# Working through a nanobody interface on a putative ferredoxin subunit

The starting design was a 125-residue nanobody that sat with its CDR2 and CDR3 loops against a patch of strands and loops on a putative ferredoxin subunit from Gammaproteobacteria. All structures and binding outcomes here were predicted by a model, not measured.

Target sequence: MNTVENREAIVATSAQYVPLCPADALAPGEMSRFDPEGMDPIVLCNYQGDYYALEDECTHAIASMAEGEFVEDQLVCPVHGGRFCVTTGAATKLPCRQALKTWPISIVDGVVCLQID

Starting nanobody: DVQLVESGGGLVQAGGSLRLSCAASGFTFSSANMYWGRQAPGKGREWVSGIYGPVRGTAYASSVKGRFTISRDNAKNTLYLQMNNLKPEDTALYYCAKSDSFIGPGLLDSDYIYWGQGTQVTVSS

Predicted starting complex, target first:
């Protein structure tokens, strides 16, 4: 049972998309940094055909995750080799302990969209 | 009017490097999706690389990833393609392109893509 407020919230949520790239621009196992206006850079990753957006700056050091390695479901920081799970942002190998921030992704008309607030 | 003028092509030996430039005018360059495409003799046009609007994301065809780098200089309204470790298979007419649409490797022949005239790159063995 849906109320009018629920319908308006759904519409407002869909209006908070930032288009990044076409869905076929990154192959599985590829990633790229994006620098949307008004927010810190993110890294967009294609893991097995699904897209994930994570904070680009490593939580342990000043380092771009996009400049590191993307191996299976792990992102590897280029500076000290700490690792994060691409699907959750969770730190999975020392020295990284704090998770990367993540954002939901939607595919809208073949375009990868970052969902913000 | 949209204008795209490519330069920097030439003859280079395998393993060499070239930097292509594309001077752009007639639109707001800094917010545009910009692309490089190429057409080898006897083949269709293929998407090489894209740089996506103000979000500054980039993507590459698998055949050039790690060797080619797309970049833009918004102050000069110029798109670049740095090509390293060139191979004979890279021989093609290289085109700068602009589109309001998001274009990737499934690049379509499209009325919505503005193409330059191209600059020839020839890689000899």
């Amino acid at each position: 049972m849906n109320t009018v407020e629920n319908r308006e919230a759904i519409v407002a949520t869909s209006a908070q998309y930032v288009p990044l790239c076409p869905a076929d621009a990154l192959a599985p196992g590829e990633m790229s940094r994006f620098d949307p206006e008004g927010m810190d850079p993110i890294v967009l990753c294609n893991y097995q055909g699904d897209y994930y957006a994570l904070e680009d700056e490593c939580t342990h050091a000043i380092a771009s995750m996009a400049e590191g390695e993307f191996v299976e479901d792990q992102l590897v920081c280029p500076v000290h080799g700490g690792r994060f799970c691409v699907t959750t942002g969770a730190a999975t190998k020392l020295p990284c302990r704090q998770a990367l921030k993540t954002w939901p992704i939607s595919i809208v008309d073949g375009v990868v969209c970052l969902q913000i607030d | 009017d949209v204008q795209l003028v490519e330069s920097g092509g030439g003859l280079v030996q395998a393993g060499g490097s070239l930097r292509l430039s594309c001077a752009a005018s007639g639109f707001t360059f800094s917010s545009a999706n910009m692309y490089w495409g190429r057409q080898a003799p006897g083949k269709g046009r293929e998407w090489v690389s894209g740089i996506y609007g103000p979000v500054r994301g980039t993507a590459y065809a698998s055949s050039v990833k790690g060797r080619f780098t797309i970049s833009r200089d918004n102050a000069k309204n110029t798109l670049y393609l740095q090509m390293n470790n060139l191979k004979p298979e890279d021989t093609a007419l290289y085109y700068c392109a602009k589109s309001d649409s998001f274009i990737g490797p499934g690049l379509l022949d499209s009325d919505y893509i503005y193409w330059g005239q191209g600059t020839q790159v020839t890689v000899s063995s």

Numbering is sequential along each chain and follows no antibody scheme. In CDR2, Y52 rested on target C21 and P22, while V55 lay against target L20, F34 and P36 and shared a main-chain hydrogen bond with target D35. Binder R56 leaned on that aspartate, T58 made a backbone hydrogen bond to target S32, and A59 met target A25. Framework K65 formed a salt bridge with target E30.

In CDR3, F102 covered target P19, L20, C21, P22 and V111. Binder P105 sat against target D24, to which G106 made a backbone hydrogen bond.

## Round 1: Y52V and T58S

With Y52V and T58S in CDR2, the nanobody scored far below the start and could not be placed reliably. Valine probably could not reach across target C21 and P22 as the tyrosine ring had, although the simultaneous change beside target S32 left the cause open.

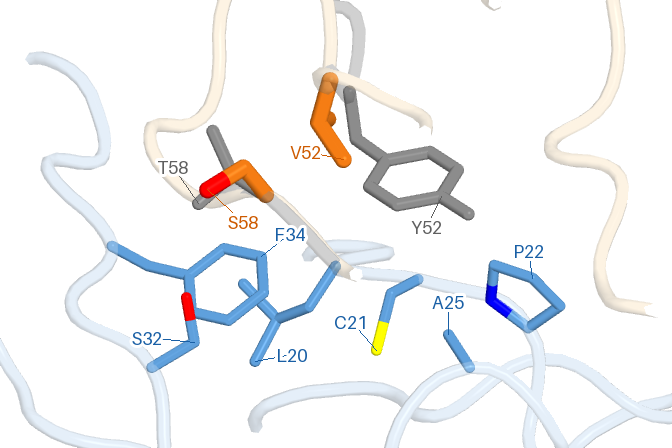
Y52V and T58S overlaid on the earlier pose near target C21, P22 and S32, with old side chains gray, new ones orange and target residues blue. Throughout, dashed lines are the polar contacts of just the one model drawn; only those that persist from model to model count as bonds in the text.

## Round 2: R56N and T58S

Pairing R56N with T58S was expected to enhance affinity, and both changes were kept. Binder S58 preserved the backbone hydrogen bond to target S32, while the shorter N56 gave up the arginine's packing and only grazed target R33 and D35. Those contacts did not explain the gain. Serine was evidently tolerable, however, which pointed to Y52V as the trouble in round 1.

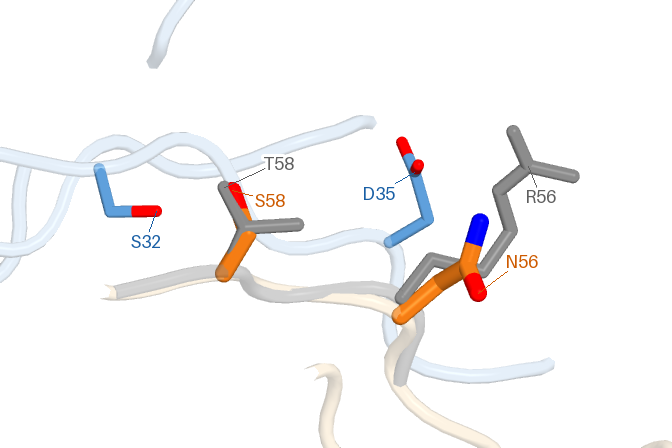
T58S and R56N beside target S32 and D35.

## Round 3: G57V and F102A

The variant carrying G57V and F102A scored far below the best design so far. No dependable pose emerged. Alanine removed the ring that covered target P19 through P22 and V111, while valine added bulk where the binder's glycine had skimmed target S32, R33 and F34. Either lost packing or crowding could have been responsible.

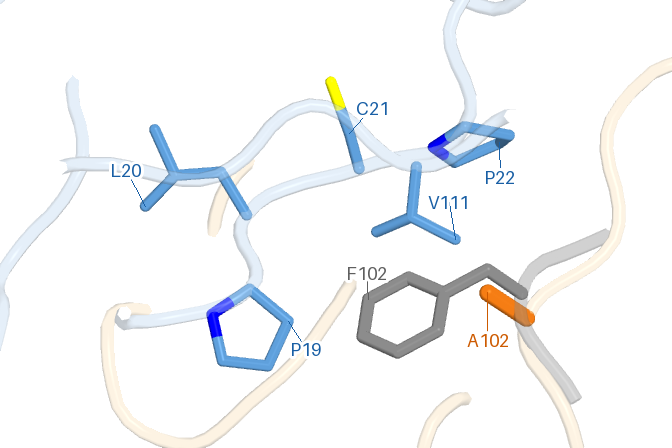
F102A on the earlier pose, facing target P19 through P22 and V111.

## Round 4: F102L and G104K

A large drop in affinity was predicted for F102L with G104K, and the binding mode became uncertain. Leucine is hydrophobic but lacks phenylalanine's broad face, which suits proline rings such as target P19 and P22. Lysine, replacing a glycine that brushed target P22 and D24, may also have distorted CDR3.

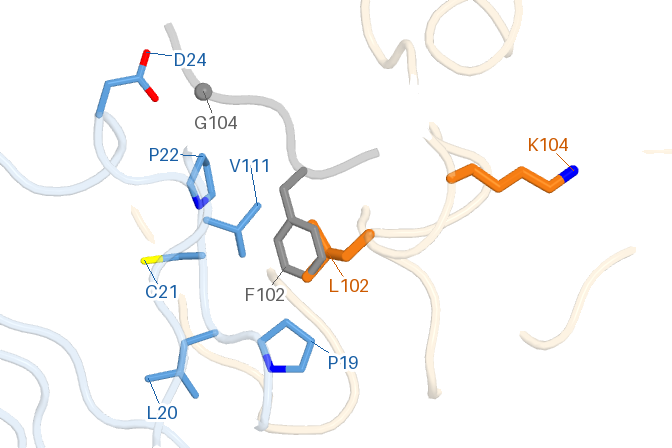
F102L and G104K on the earlier pose, near target P19, P22, D24 and V111.

## Round 5: F102K and P105W

Together, F102K and P105W were expected to reduce affinity sharply. The model found no convincing placement. Lysine would have brought a charge onto the largely nonpolar patch around target P22 and V111, and tryptophan replaced a compact, loop-stiffening proline against target D24. Both were plausible liabilities.

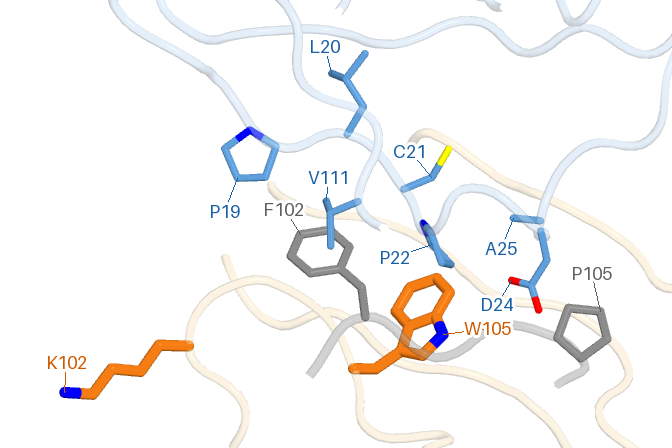
F102K and P105W overlaid on the earlier pose beside target P22, D24 and V111.

## Round 6: A59R and G106K

Introducing A59R and G106K gave a design that scored far below the best so far, with no trustworthy pose. Binder A59 had fitted against target A25, where arginine may have been too large. The bond from binder G106 to target D24 used the backbone, so lysine could in principle have kept it, but the two effects were not separated.

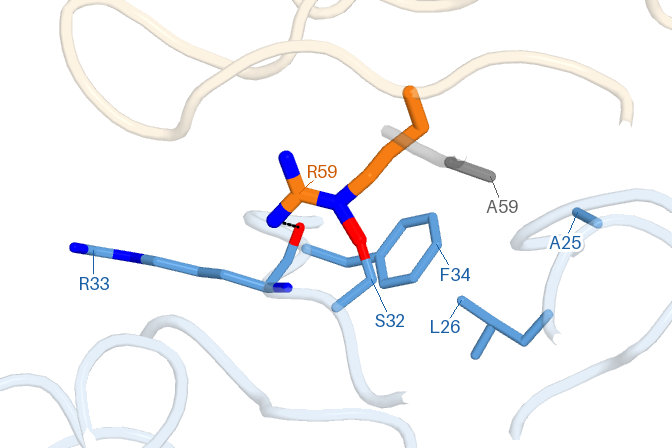
A59R among target A25, L26, S32, R33 and F34.

## Round 7: V55T and F102I

V55T with F102I also scored far below the best design so far, though here the complex remained interpretable. Binder T55 kept the main-chain bond to target D35 and the packing on L20 and F34, and also reached P36. Binder I102 held target C21, P22 and V111 but lost P19 and L20. The smaller footprint was a likely cost, as was placing threonine's hydroxyl in hydrophobic surroundings.

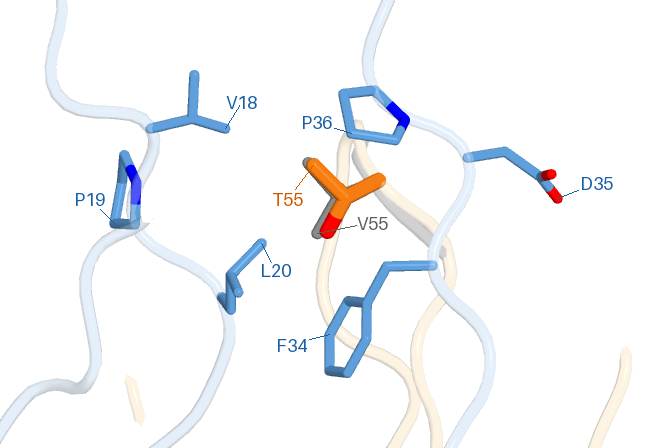
V55T against target L20, F34, D35 and P36.

## Round 8: G106R and Y112E

The CDR3 changes G106R and Y112E scored above the best design so far and were carried forward. Binder R106 retained the backbone hydrogen bond to target D24, so glycine was not required for it. No salt bridge appeared, and neither tyrosine nor glutamate at binder position 112 touched the target consistently. The source of the gain was therefore unclear.

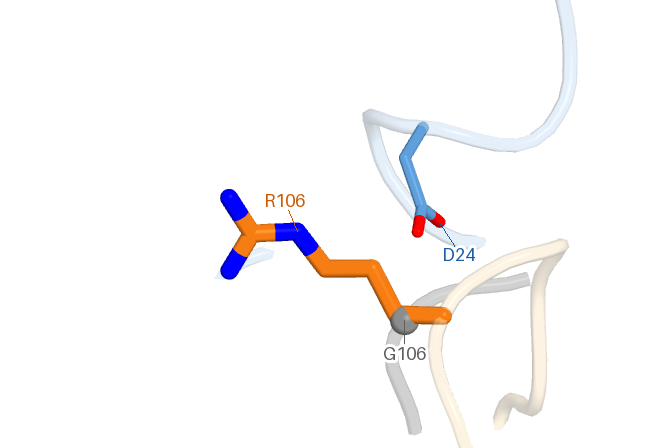
G106R next to target D24.

## Round 9: S58T and L108V

Affinity was expected to rise with S58T and L108V, and both were retained. The restored threonine made the same backbone hydrogen bond to target S32, and CDR3 position 108 had no lasting target contact before or after. These beta-branched residues may have steadied the binder's own conformation, but the contacts offered no explanation.

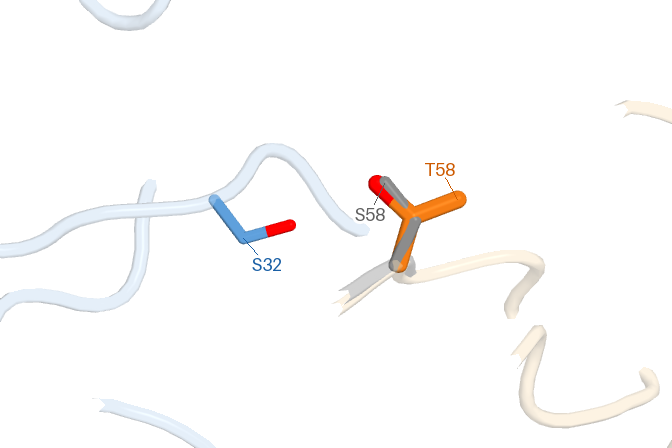
S58T alongside target S32.

## Round 10: G57F and T58I

The adjacent changes G57F and T58I were expected to reduce affinity greatly, and the pose was no longer well defined. This stretch of CDR2 had run along target S32, R33 and F34. A phenyl ring in place of glycine could have pushed the chains apart and broken the backbone bond at binder position 58, which had also lost its hydroxyl.

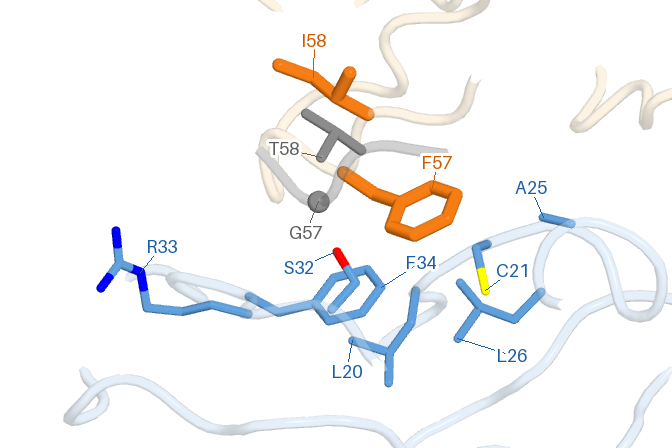
G57F and T58I near target A25, S32, R33 and F34.

## Round 11: G57A and R106N

With G57A and R106N, the nanobody scored far below the best design so far and lacked a reliable placement. Even a methyl group may have been too much at binder position 57, consistent with the valine and phenylalanine variants. Asparagine could equally have unsettled the CDR3 segment bonded to target D24.

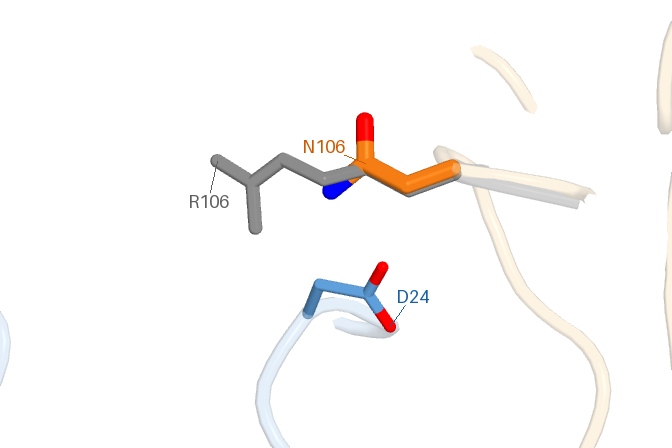
R106N on the earlier pose, beside target D24.

## Round 12: P54R and N56R

P54R and N56R in CDR2 scored below the best design so far. Binder R54 only brushed target D35, P36 and E37, where proline had brushed D35. Unlike the asparagine, R56 packed against target D35, bonded to its backbone and formed a salt bridge with it. The richer contacts did not account for the loss. Exposed salt bridges often repay little, and removing proline may have loosened the loop.

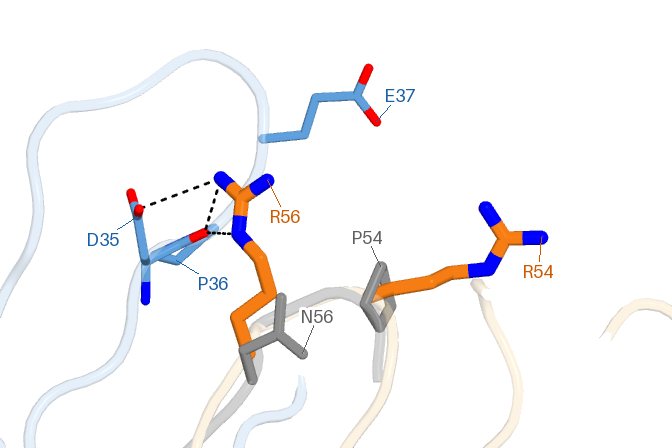
N56R and P54R facing target D35, P36 and E37.

## Round 13: I103F and G104P

Much weaker binding was predicted for I103F with G104P, and no clear pose survived. Both original CDR3 residues had touched target P22 only lightly, with G104 also grazing target D24. Proline's restricted backbone or the larger aromatic side chain may have reshaped the turn that presented binder F102.

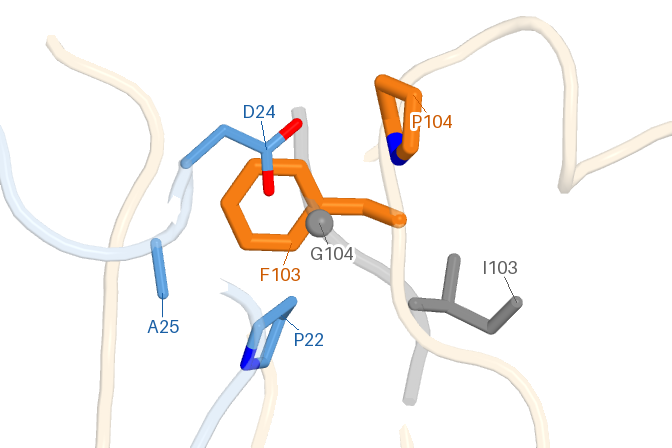
I103F and G104P on the earlier pose, near target P22, D24 and A25.

## Round 14: Y52Q and R106N

The combination of Y52Q and R106N scored far below the best design so far. Its placement was uncertain. Flexible, polar glutamine was probably a poor substitute for the ring on target C21 and P22, echoing round 1. Yet R106N, beside target D24, had now appeared in two large losses and could not be cleared.

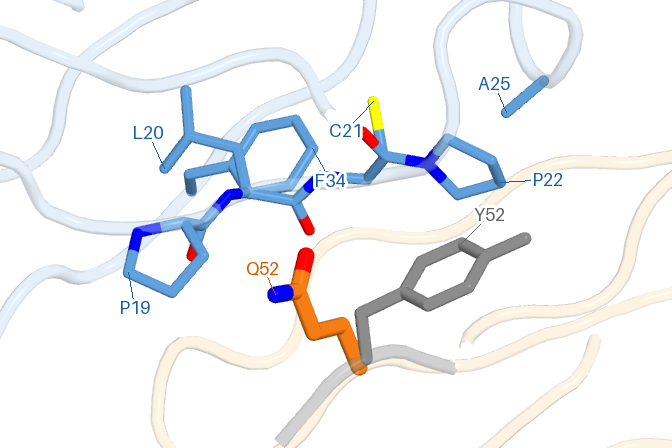
Y52Q overlaid on the earlier pose near target C21, P22 and F34.

## Round 15: A59S and F102R

A59S with F102R was expected to reduce affinity severely, and the model settled on no firm pose. Serine added polarity against target A25, while arginine put a charge over target P19 through P22 and V111. Every replacement of binder F102 had accompanied a large loss, which implicated the ring, although none was tested alone.

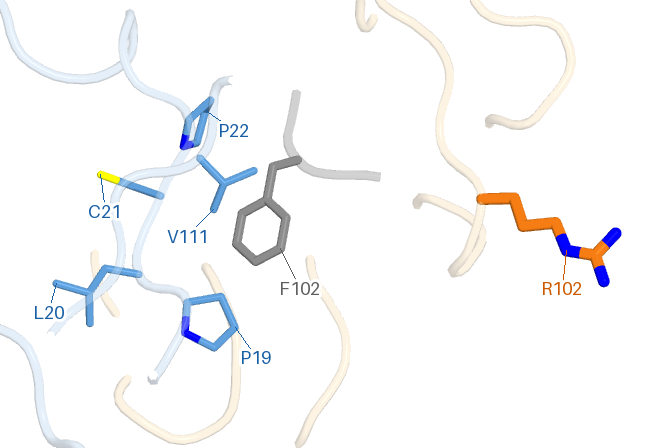
F102R on the earlier pose, over target P19 through P22 and V111.

## The final design: R56N, G106R, L108V and Y112E

The best design overall came from round 9. It scored far above the start, and its interface was predicted with confidence.

Final nanobody: DVQLVESGGGLVQAGGSLRLSCAASGFTFSSANMYWGRQAPGKGREWVSGIYGPVNGTAYASSVKGRFTISRDNAKNTLYLQMNNLKPEDTALYYCAKSDSFIGPRLVDSDEIYWGQGTQVTVSS

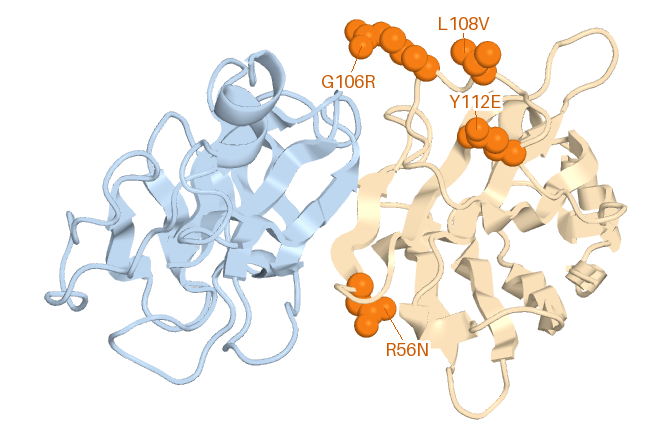
The final complex, with the target pale blue, the binder pale orange and side chains that differ from the start as orange spheres.

## What this target wants from a binder

The predictions favored aromatic rings at binder positions 52 and 102, with tyrosine on target C21 and P22 and phenylalanine spanning target P19 through P22 and V111. Around them, they favored nonpolar V55 against target L20 and F34, small A59 against target A25, P105 against target D24, and positively charged K65 opposite target E30.

Backbone hydrogen bonds tied binder positions 55, 58 and 106 to target D35, S32 and D24, respectively. Serine or threonine served at 58, and glycine or arginine at 106. The predicted gains came from paired changes that left this core intact and added no clear contact.

With the caution that changes always came in pairs, the predictions argued against replacing either aromatic ring, giving binder G57 or G104 a side chain, making A59 larger or more polar, or crowding arginines around target D35.